# A nanobody against a Bartonella EVE domain

A tyrosine in a loop of the target, an EVE domain-containing protein from Bartonella, offers a broad aromatic surface for a nanobody to gather around. The structures and binding effects described here come from computation, and none has been measured in a laboratory.

Target sequence: MKHWAAVILRAYARLAAEFGFLQVCHGKATSLRQTSKGDEVFIYCPRNEMGTGQNLQTIEFQCVFTGNHIYQVEQAPHFLPFRKGVIFKKQE

Starting nanobody: QVQLQESGGGLVQAGGSLRLSCAVSGITFSYRPMYWYRQAPGKQRELVAIIASKVNPYYADSAKGRFTISRDNTKNTVYLQMDNLKPEDTAVYYCNALKGYGEYWGQGTQVTVSS

Modelled complex:
Amino acid sequence: MKHWAAVILRAYARLAAEFGFLQVCHGKATSLRQTSKGDEVFIYCPRNEMGTGQNLQTIEFQCVFTGNHIYQVEQAPHFLPFRKGVIFKKQE
Amino acid sequence: QVQLQESGGGLVQAGGSLRLSCAVSGITFSYRPMYWYRQAPGKQRELVAIIASKVNPYYADSAKGRFTISRDNTKNTVYLQMDNLKPEDTAVYYCNALKGYGEYWGQGTQVTVSS
Repeated sequence: MKHWAAVILRAYARLAAEFGFLQVCHGKATSLRQTSKGDEVFIYCPRNEMGTGQNLQTIEFQCVFTGNHIYQVEQAPHFLPFRKGVIFKKQE
Repeated sequence: QVQLQESGGGLVQAGGSLRLSCAVSGITFSYRPMYWYRQAPGKQRELVAIIASKVNPYYADSAKGRFTISRDNTKNTVYLQMDNLKPEDTAVYYCNALKGYGEYWGQGTQVTVSS
């Protein structure tokens, strides 16, 4: 089991939580290929939804990979990012 | 409450075909990646296919060229069309979805392929 960190906008992290996926590095598969089922990810959210102002970088979400397989999704025309399945851990 | 219900399993001769269905309720279905897994007796559960959008589904090597995963967002249903079935395809097949803090699994449907 390894621990990873990701920096993701809060609104995107909420979408990731709802649909059970992690997408990183502009949708590339490279970093995802290094992860394994059971690895944990600590997610830092650098800015609010408006993308303005000073923000405190804190761990806002934590998730775990549910499998080793990488899949693609058509997020937009000509943009087929790679994603991996995760479940999020409940916060205190 | 989230429910996944598989159907369409049964006994089939080698070389035959089956279409599995998984009806999904209690969760937003559109845009949600849906998974098919299978588990043969004495083996670990293994991934068969993933569909997140209409393009580029993922298939395990054992399924490529024989199985087709698809979805109907108006019926909240995911399908697995299985063609040219082999005895090694005998297993309980499960559909699966992820949401927030949970993994959701159906009860499974038995597929038995006789030689």

Both chains are numbered sequentially, with no antibody numbering scheme. That tyrosine, Y71, meets the nanobody's CDR2 loop and P33 of CDR1. CDR1 also reaches a target helix carrying A17, E18 and F19, while CDR3 lies between that helix and the strand from G85 to F88. Replacements are always in the nanobody, and each step builds on the best design so far and is compared with it.

## The three loops and their partners

Step 1 combines A52T and E103I. A52 in CDR2 sits against the target's Y71 and V73, and E103 in CDR3 against T66 and I87. The pair is predicted to destabilize the complex severely, leaving no reliable binding arrangement. Threonine may crowd a space suited to alanine, but either replacement could be responsible.

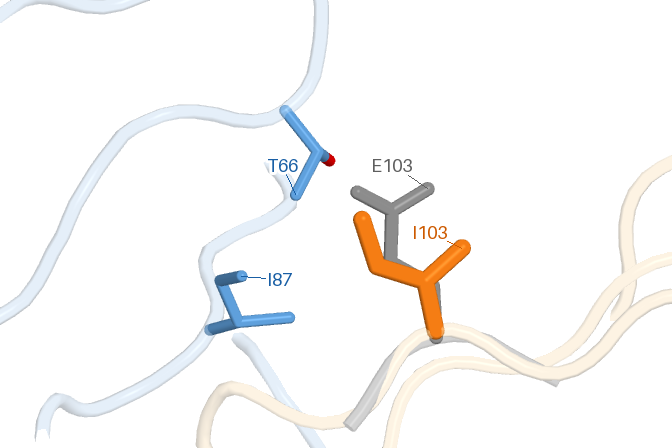
E103I near T66 and I87, overlaid on the earlier pose, with the old side chain gray, the new one orange and target residues blue, as in all close-ups. Here and below, any dashes link polar atoms that lie close in one sampled model; the text goes by what most predictions agree on, which may be fewer bonds.

Step 2 makes K99L and E103K in CDR3, where K99 forms a salt bridge with the target's E18 and E103 touches T66 and I87. Binding is predicted to weaken sharply, and the nanobody finds no dependable placement. One charge is removed and another reversed, and their effects cannot be separated.

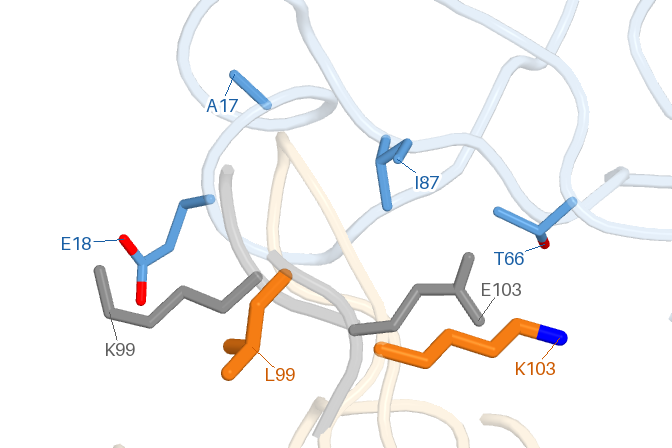
K99L and E103K overlaid on the earlier pose, with the target's A17, E18, T66 and I87.

In step 3, T28V changes a CDR1 residue resting on the target's F19, and Y58F a CDR2 residue resting on H69. Predicted binding is about the same, and neither is kept. Both contacts survive, suggesting that neither lost hydroxyl is essential here.

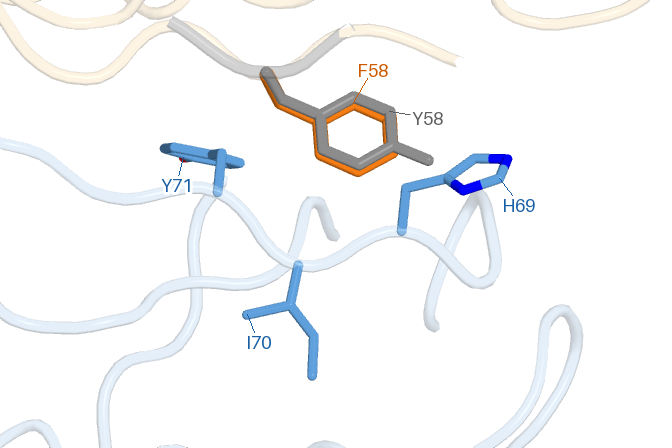
Y58F beside the target's H69, I70 and Y71.

Step 4, K99R, puts another positive residue in place of the lysine paired with the target's E18. This is predicted to destabilize the complex greatly, with no convincing pose remaining. Charge alone is evidently insufficient, and arginine's bulkier tip may not fit.

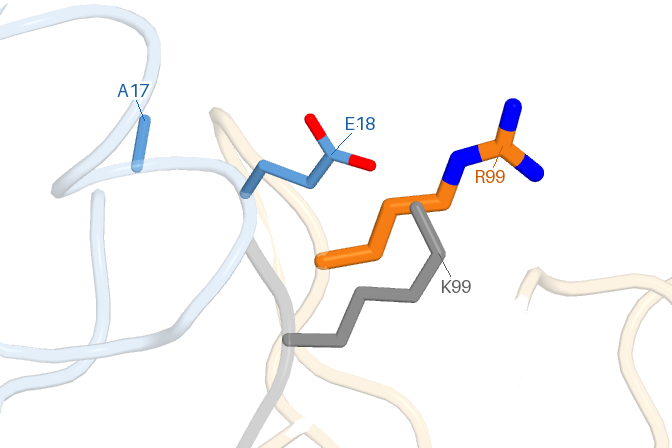
K99R near the target's A17 and E18.

## Around Y71

Step 5 is Y35R, at a CDR1 tyrosine that only grazes the target's Y71 and G85. It is predicted to weaken binding drastically, and the docking becomes uncertain. Such light contacts explain little, though a charge may be costly in this largely nonpolar setting.

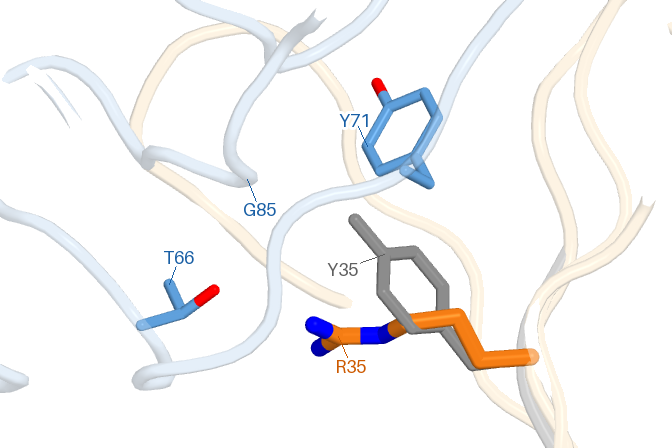
Y35R overlaid on the earlier pose, with the target's T66, Y71 and G85.

Step 6, I50F, enlarges a CDR2 side chain lying against the target's Y71. The complex is predicted to be strongly destabilized and has no trustworthy arrangement. Aromatic rings can pack well together, but there is probably too little room for another here.

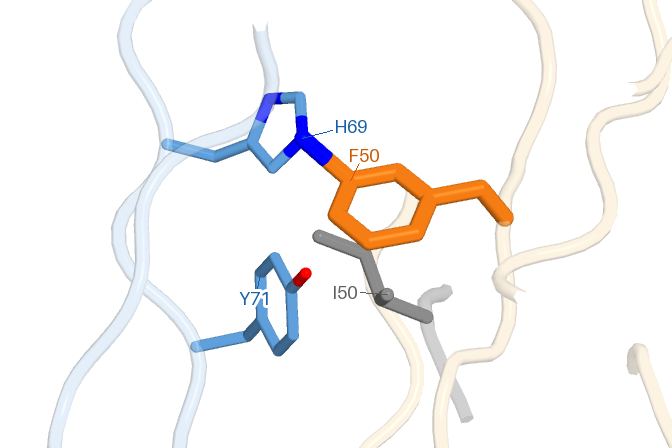
I50F near the target's H69 and Y71.

Step 7, N56S, shortens the CDR2 residue that hydrogen bonds to the target's Q72. Predicted binding hardly changes, and N56 stays. Serine merely brushes Q72 and L80, so the hydrogen bond seems to contribute little.

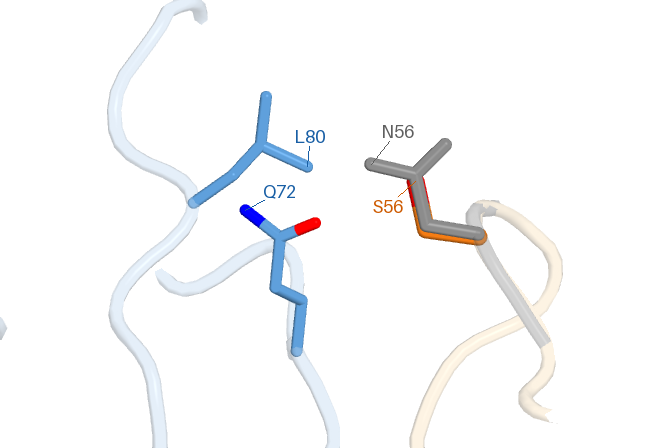
N56S with the target's Q72 and L80.

## The helix and the strand beside it

Step 8 pairs R32L with Y35F in CDR1. R32 forms a salt bridge with the target's E18, hydrogen bonds to its backbone and leans on F19, while Y35 lightly touches Y71 and G85. The result is a large predicted weakening of binding, without a settled pose. Leucine cannot make arginine's polar contacts, although Y35F may also contribute.

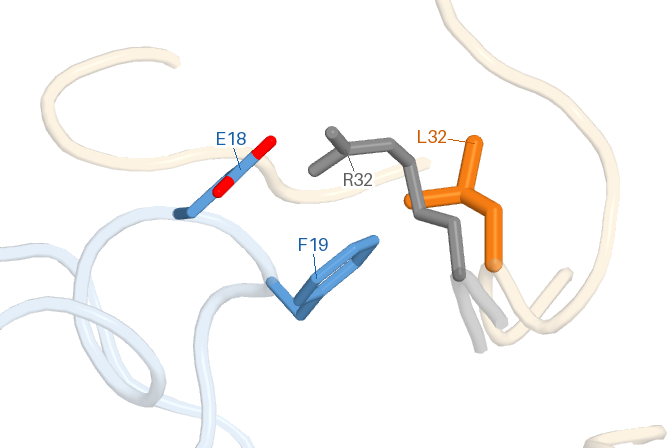
R32L beside the target's E18 and F19.

Step 9, K99G, removes the CDR3 side chain that pairs with the target's E18. It is predicted to strengthen binding and enters the best design so far. G99 skims target residues A17 to G20. The nanobody's G100 trades a backbone hydrogen bond to F88 for one to E18, and its Y101 gains contact with A17. Shedding bulk probably lets the loop settle against the helix, which would also fit the poor result with arginine.

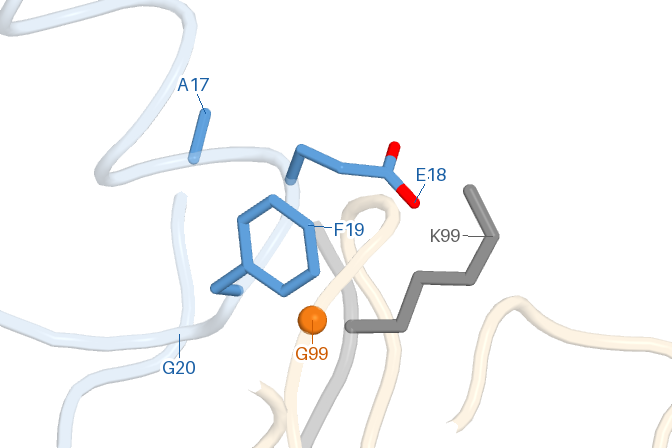
K99G with the target's A17, E18, F19 and G20.

Step 10 makes G99A and G100L. G99 lightly touches the helix end, and G100 hydrogen bonds to the backbones of the target's A17 and E18. Together they are predicted to stabilize the complex, and both carry forward. A99 grazes A17 and E18, while L100 keeps only the bond to A17 and packs against that residue. The nanobody's L98 gains contact with I87, and Y101 loses A17. Added nonpolar contact and a less flexible loop may both help.

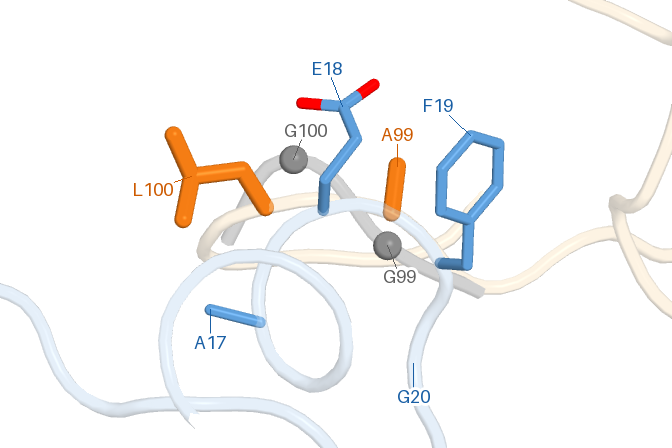
G99A and G100L with the target's A17, E18, F19 and G20.

Step 11 combines R32N, at the arginine holding the target's E18 and F19, with N56M, at the hydrogen bond to Q72. Binding is predicted to weaken greatly, and no credible pose emerges. Asparagine lacks arginine's reach and charge, a plausible cause, but methionine's share is unknown.

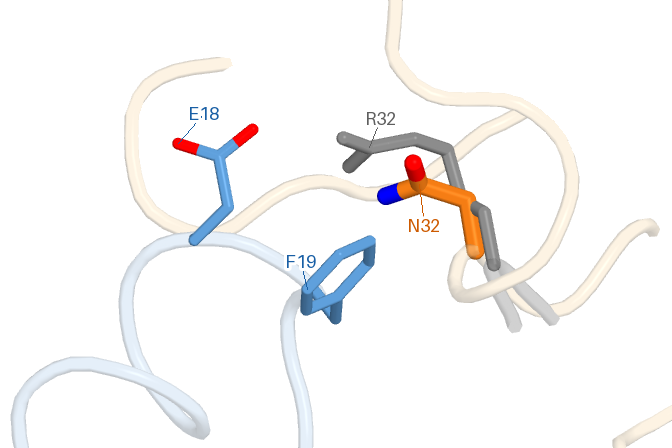
R32N overlaid on the earlier pose, with the target's E18 and F19.

Step 12, Y101F, removes the hydroxyl from a CDR3 ring lying on the target's F88, K89 and K90. This is predicted to destabilize the complex severely, leaving its arrangement in doubt. The packing contacts do not explain so large an effect, though the hydroxyl may suit the polar surroundings of the lysines.

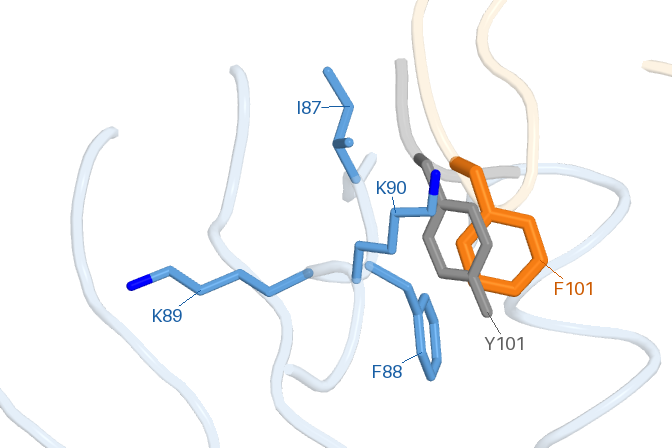
Y101F overlaid on the earlier pose, with the target's I87, F88, K89 and K90.

Step 13 tests R32L alone, again at the contact with the target's E18 and F19. Predicted binding weakens sharply, with no reliable placement. This replacement is thus damaging by itself. Together with the asparagine variant, it suggests that the position needs a long, positive side chain to reach E18.

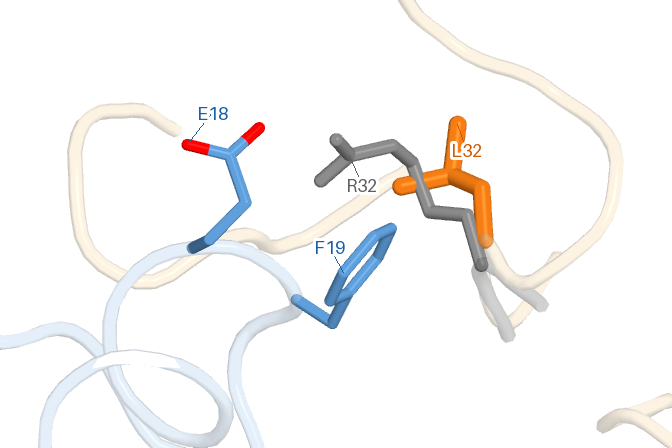
R32L overlaid on the earlier pose, with the target's E18 and F19.

## The rim and the neighboring contacts

Step 14 makes S30R in CDR1 and K54G in CDR2. S30 just reaches the target's F19, and K54 has no lasting target contact. The predicted stability of the complex is essentially unchanged, so the pair is set aside. Neither new residue holds steady contact, which may explain the tolerance. Elsewhere, the nanobody's V55 gains contact with L80 and Y58 a hydrogen bond to H69, without evident benefit.

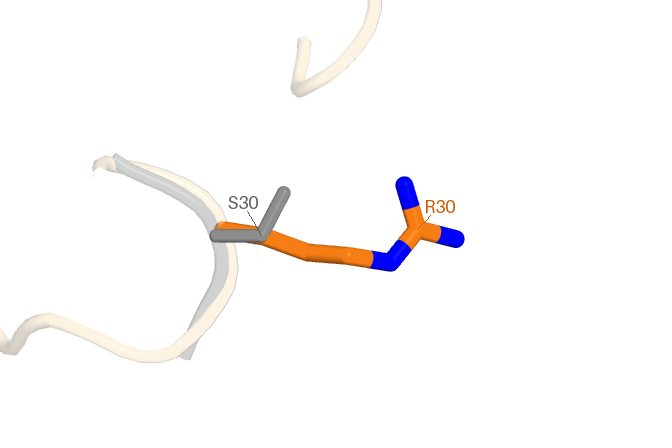
S30R, with no target residue close enough to draw.

Step 15 pairs S30R with G102T in CDR3. The old residues graze the target's F19 and I87, respectively. The pair is predicted to strengthen binding and joins the best design so far. The new residues touch the same partners just as lightly, so contacts do not explain the gain. Threonine may stiffen CDR3, but neither replacement is tested alone.

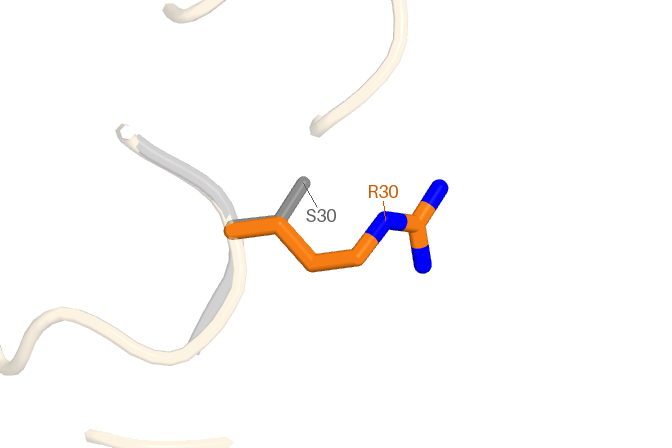
S30R, with no target residue within drawing range.

Step 16, L100G, restores glycine where leucine packs on the target's A17. It is predicted to weaken binding, and L100 stays. Glycine makes backbone hydrogen bonds to A17 and F88, and the nanobody's E103 regains T66, but L98 loses contact with G20. Leucine's packing appears to be worth more than those bonds.

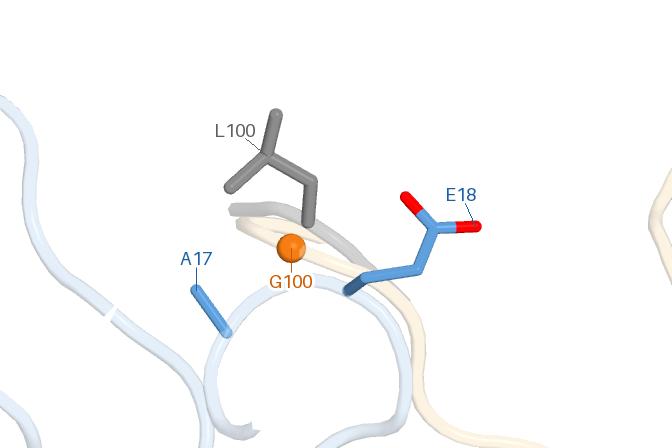
L100G near the target's A17 and E18.

Step 17 combines Y35M and Y58M. Y35 brushes the target's Y71 and G85, while Y58 now both packs on H69 and hydrogen bonds to it. The pair is predicted to destabilize the complex greatly, and no dependable pose remains. Flexible methionines may substitute poorly for flat rings, though the loss cannot be assigned to either position.

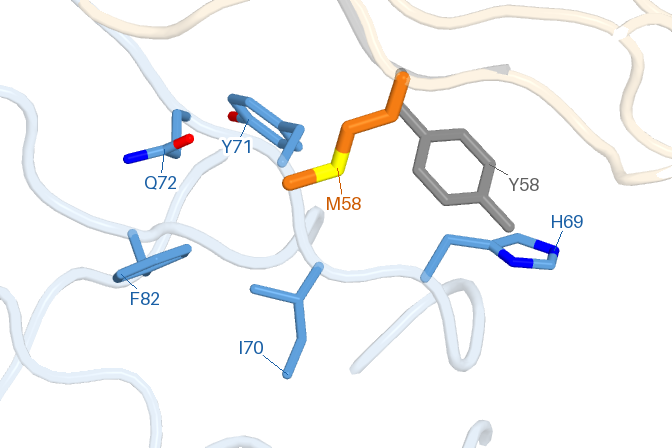
Y58M overlaid on the earlier pose, with the target's H69, I70, Y71, Q72 and F82.

## The whole interface

The best design overall comes from step 15 and differs from the start by S30R, K99A, G100L and G102T. It is predicted to bind far more strongly than the starting nanobody, with a confidently modelled interface.

Final nanobody: QVQLQESGGGLVQAGGSLRLSCAVSGITFRYRPMYWYRQAPGKQRELVAIIASKVNPYYADSAKGRFTISRDNTKNTVYLQMDNLKPEDTAVYYCNALALYTEYWGQGTQVTVSS

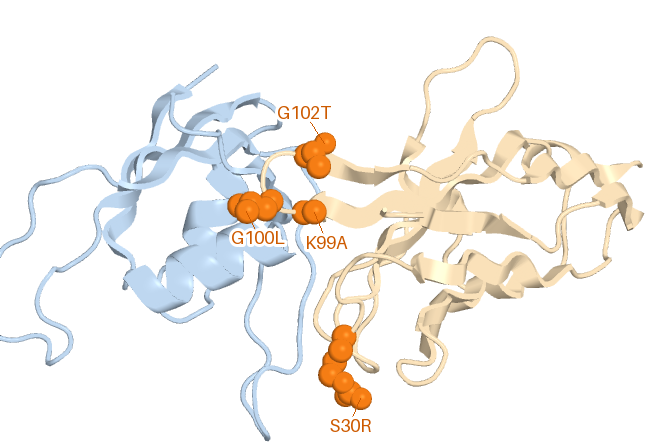
The final complex, with the target pale blue, the nanobody pale orange and side chains that differ from the start as orange spheres.

At the target's helix, the predictions favor a long, positive R32 for E18 and F19, a small residue at nanobody position 99, and a nonpolar L100 against A17. Along the strand and the loop after it, they favor keeping L98 against G85 and I87, and Y101, hydroxyl included, on F88, K89 and K90. Around the target's Y71, the favored design retains the compact nonpolar P33, I50 and A52, with Y35 nearby and an aromatic ring at position 58 for H69. Nanobody positions 28, 30, 54 and 56 appear more tolerant.

The predictions argue against leucine at position 32, arginine at 35 or 99, and phenylalanine at 50 or 101. Replacing E103 also calls for caution, although it is only changed in pairs.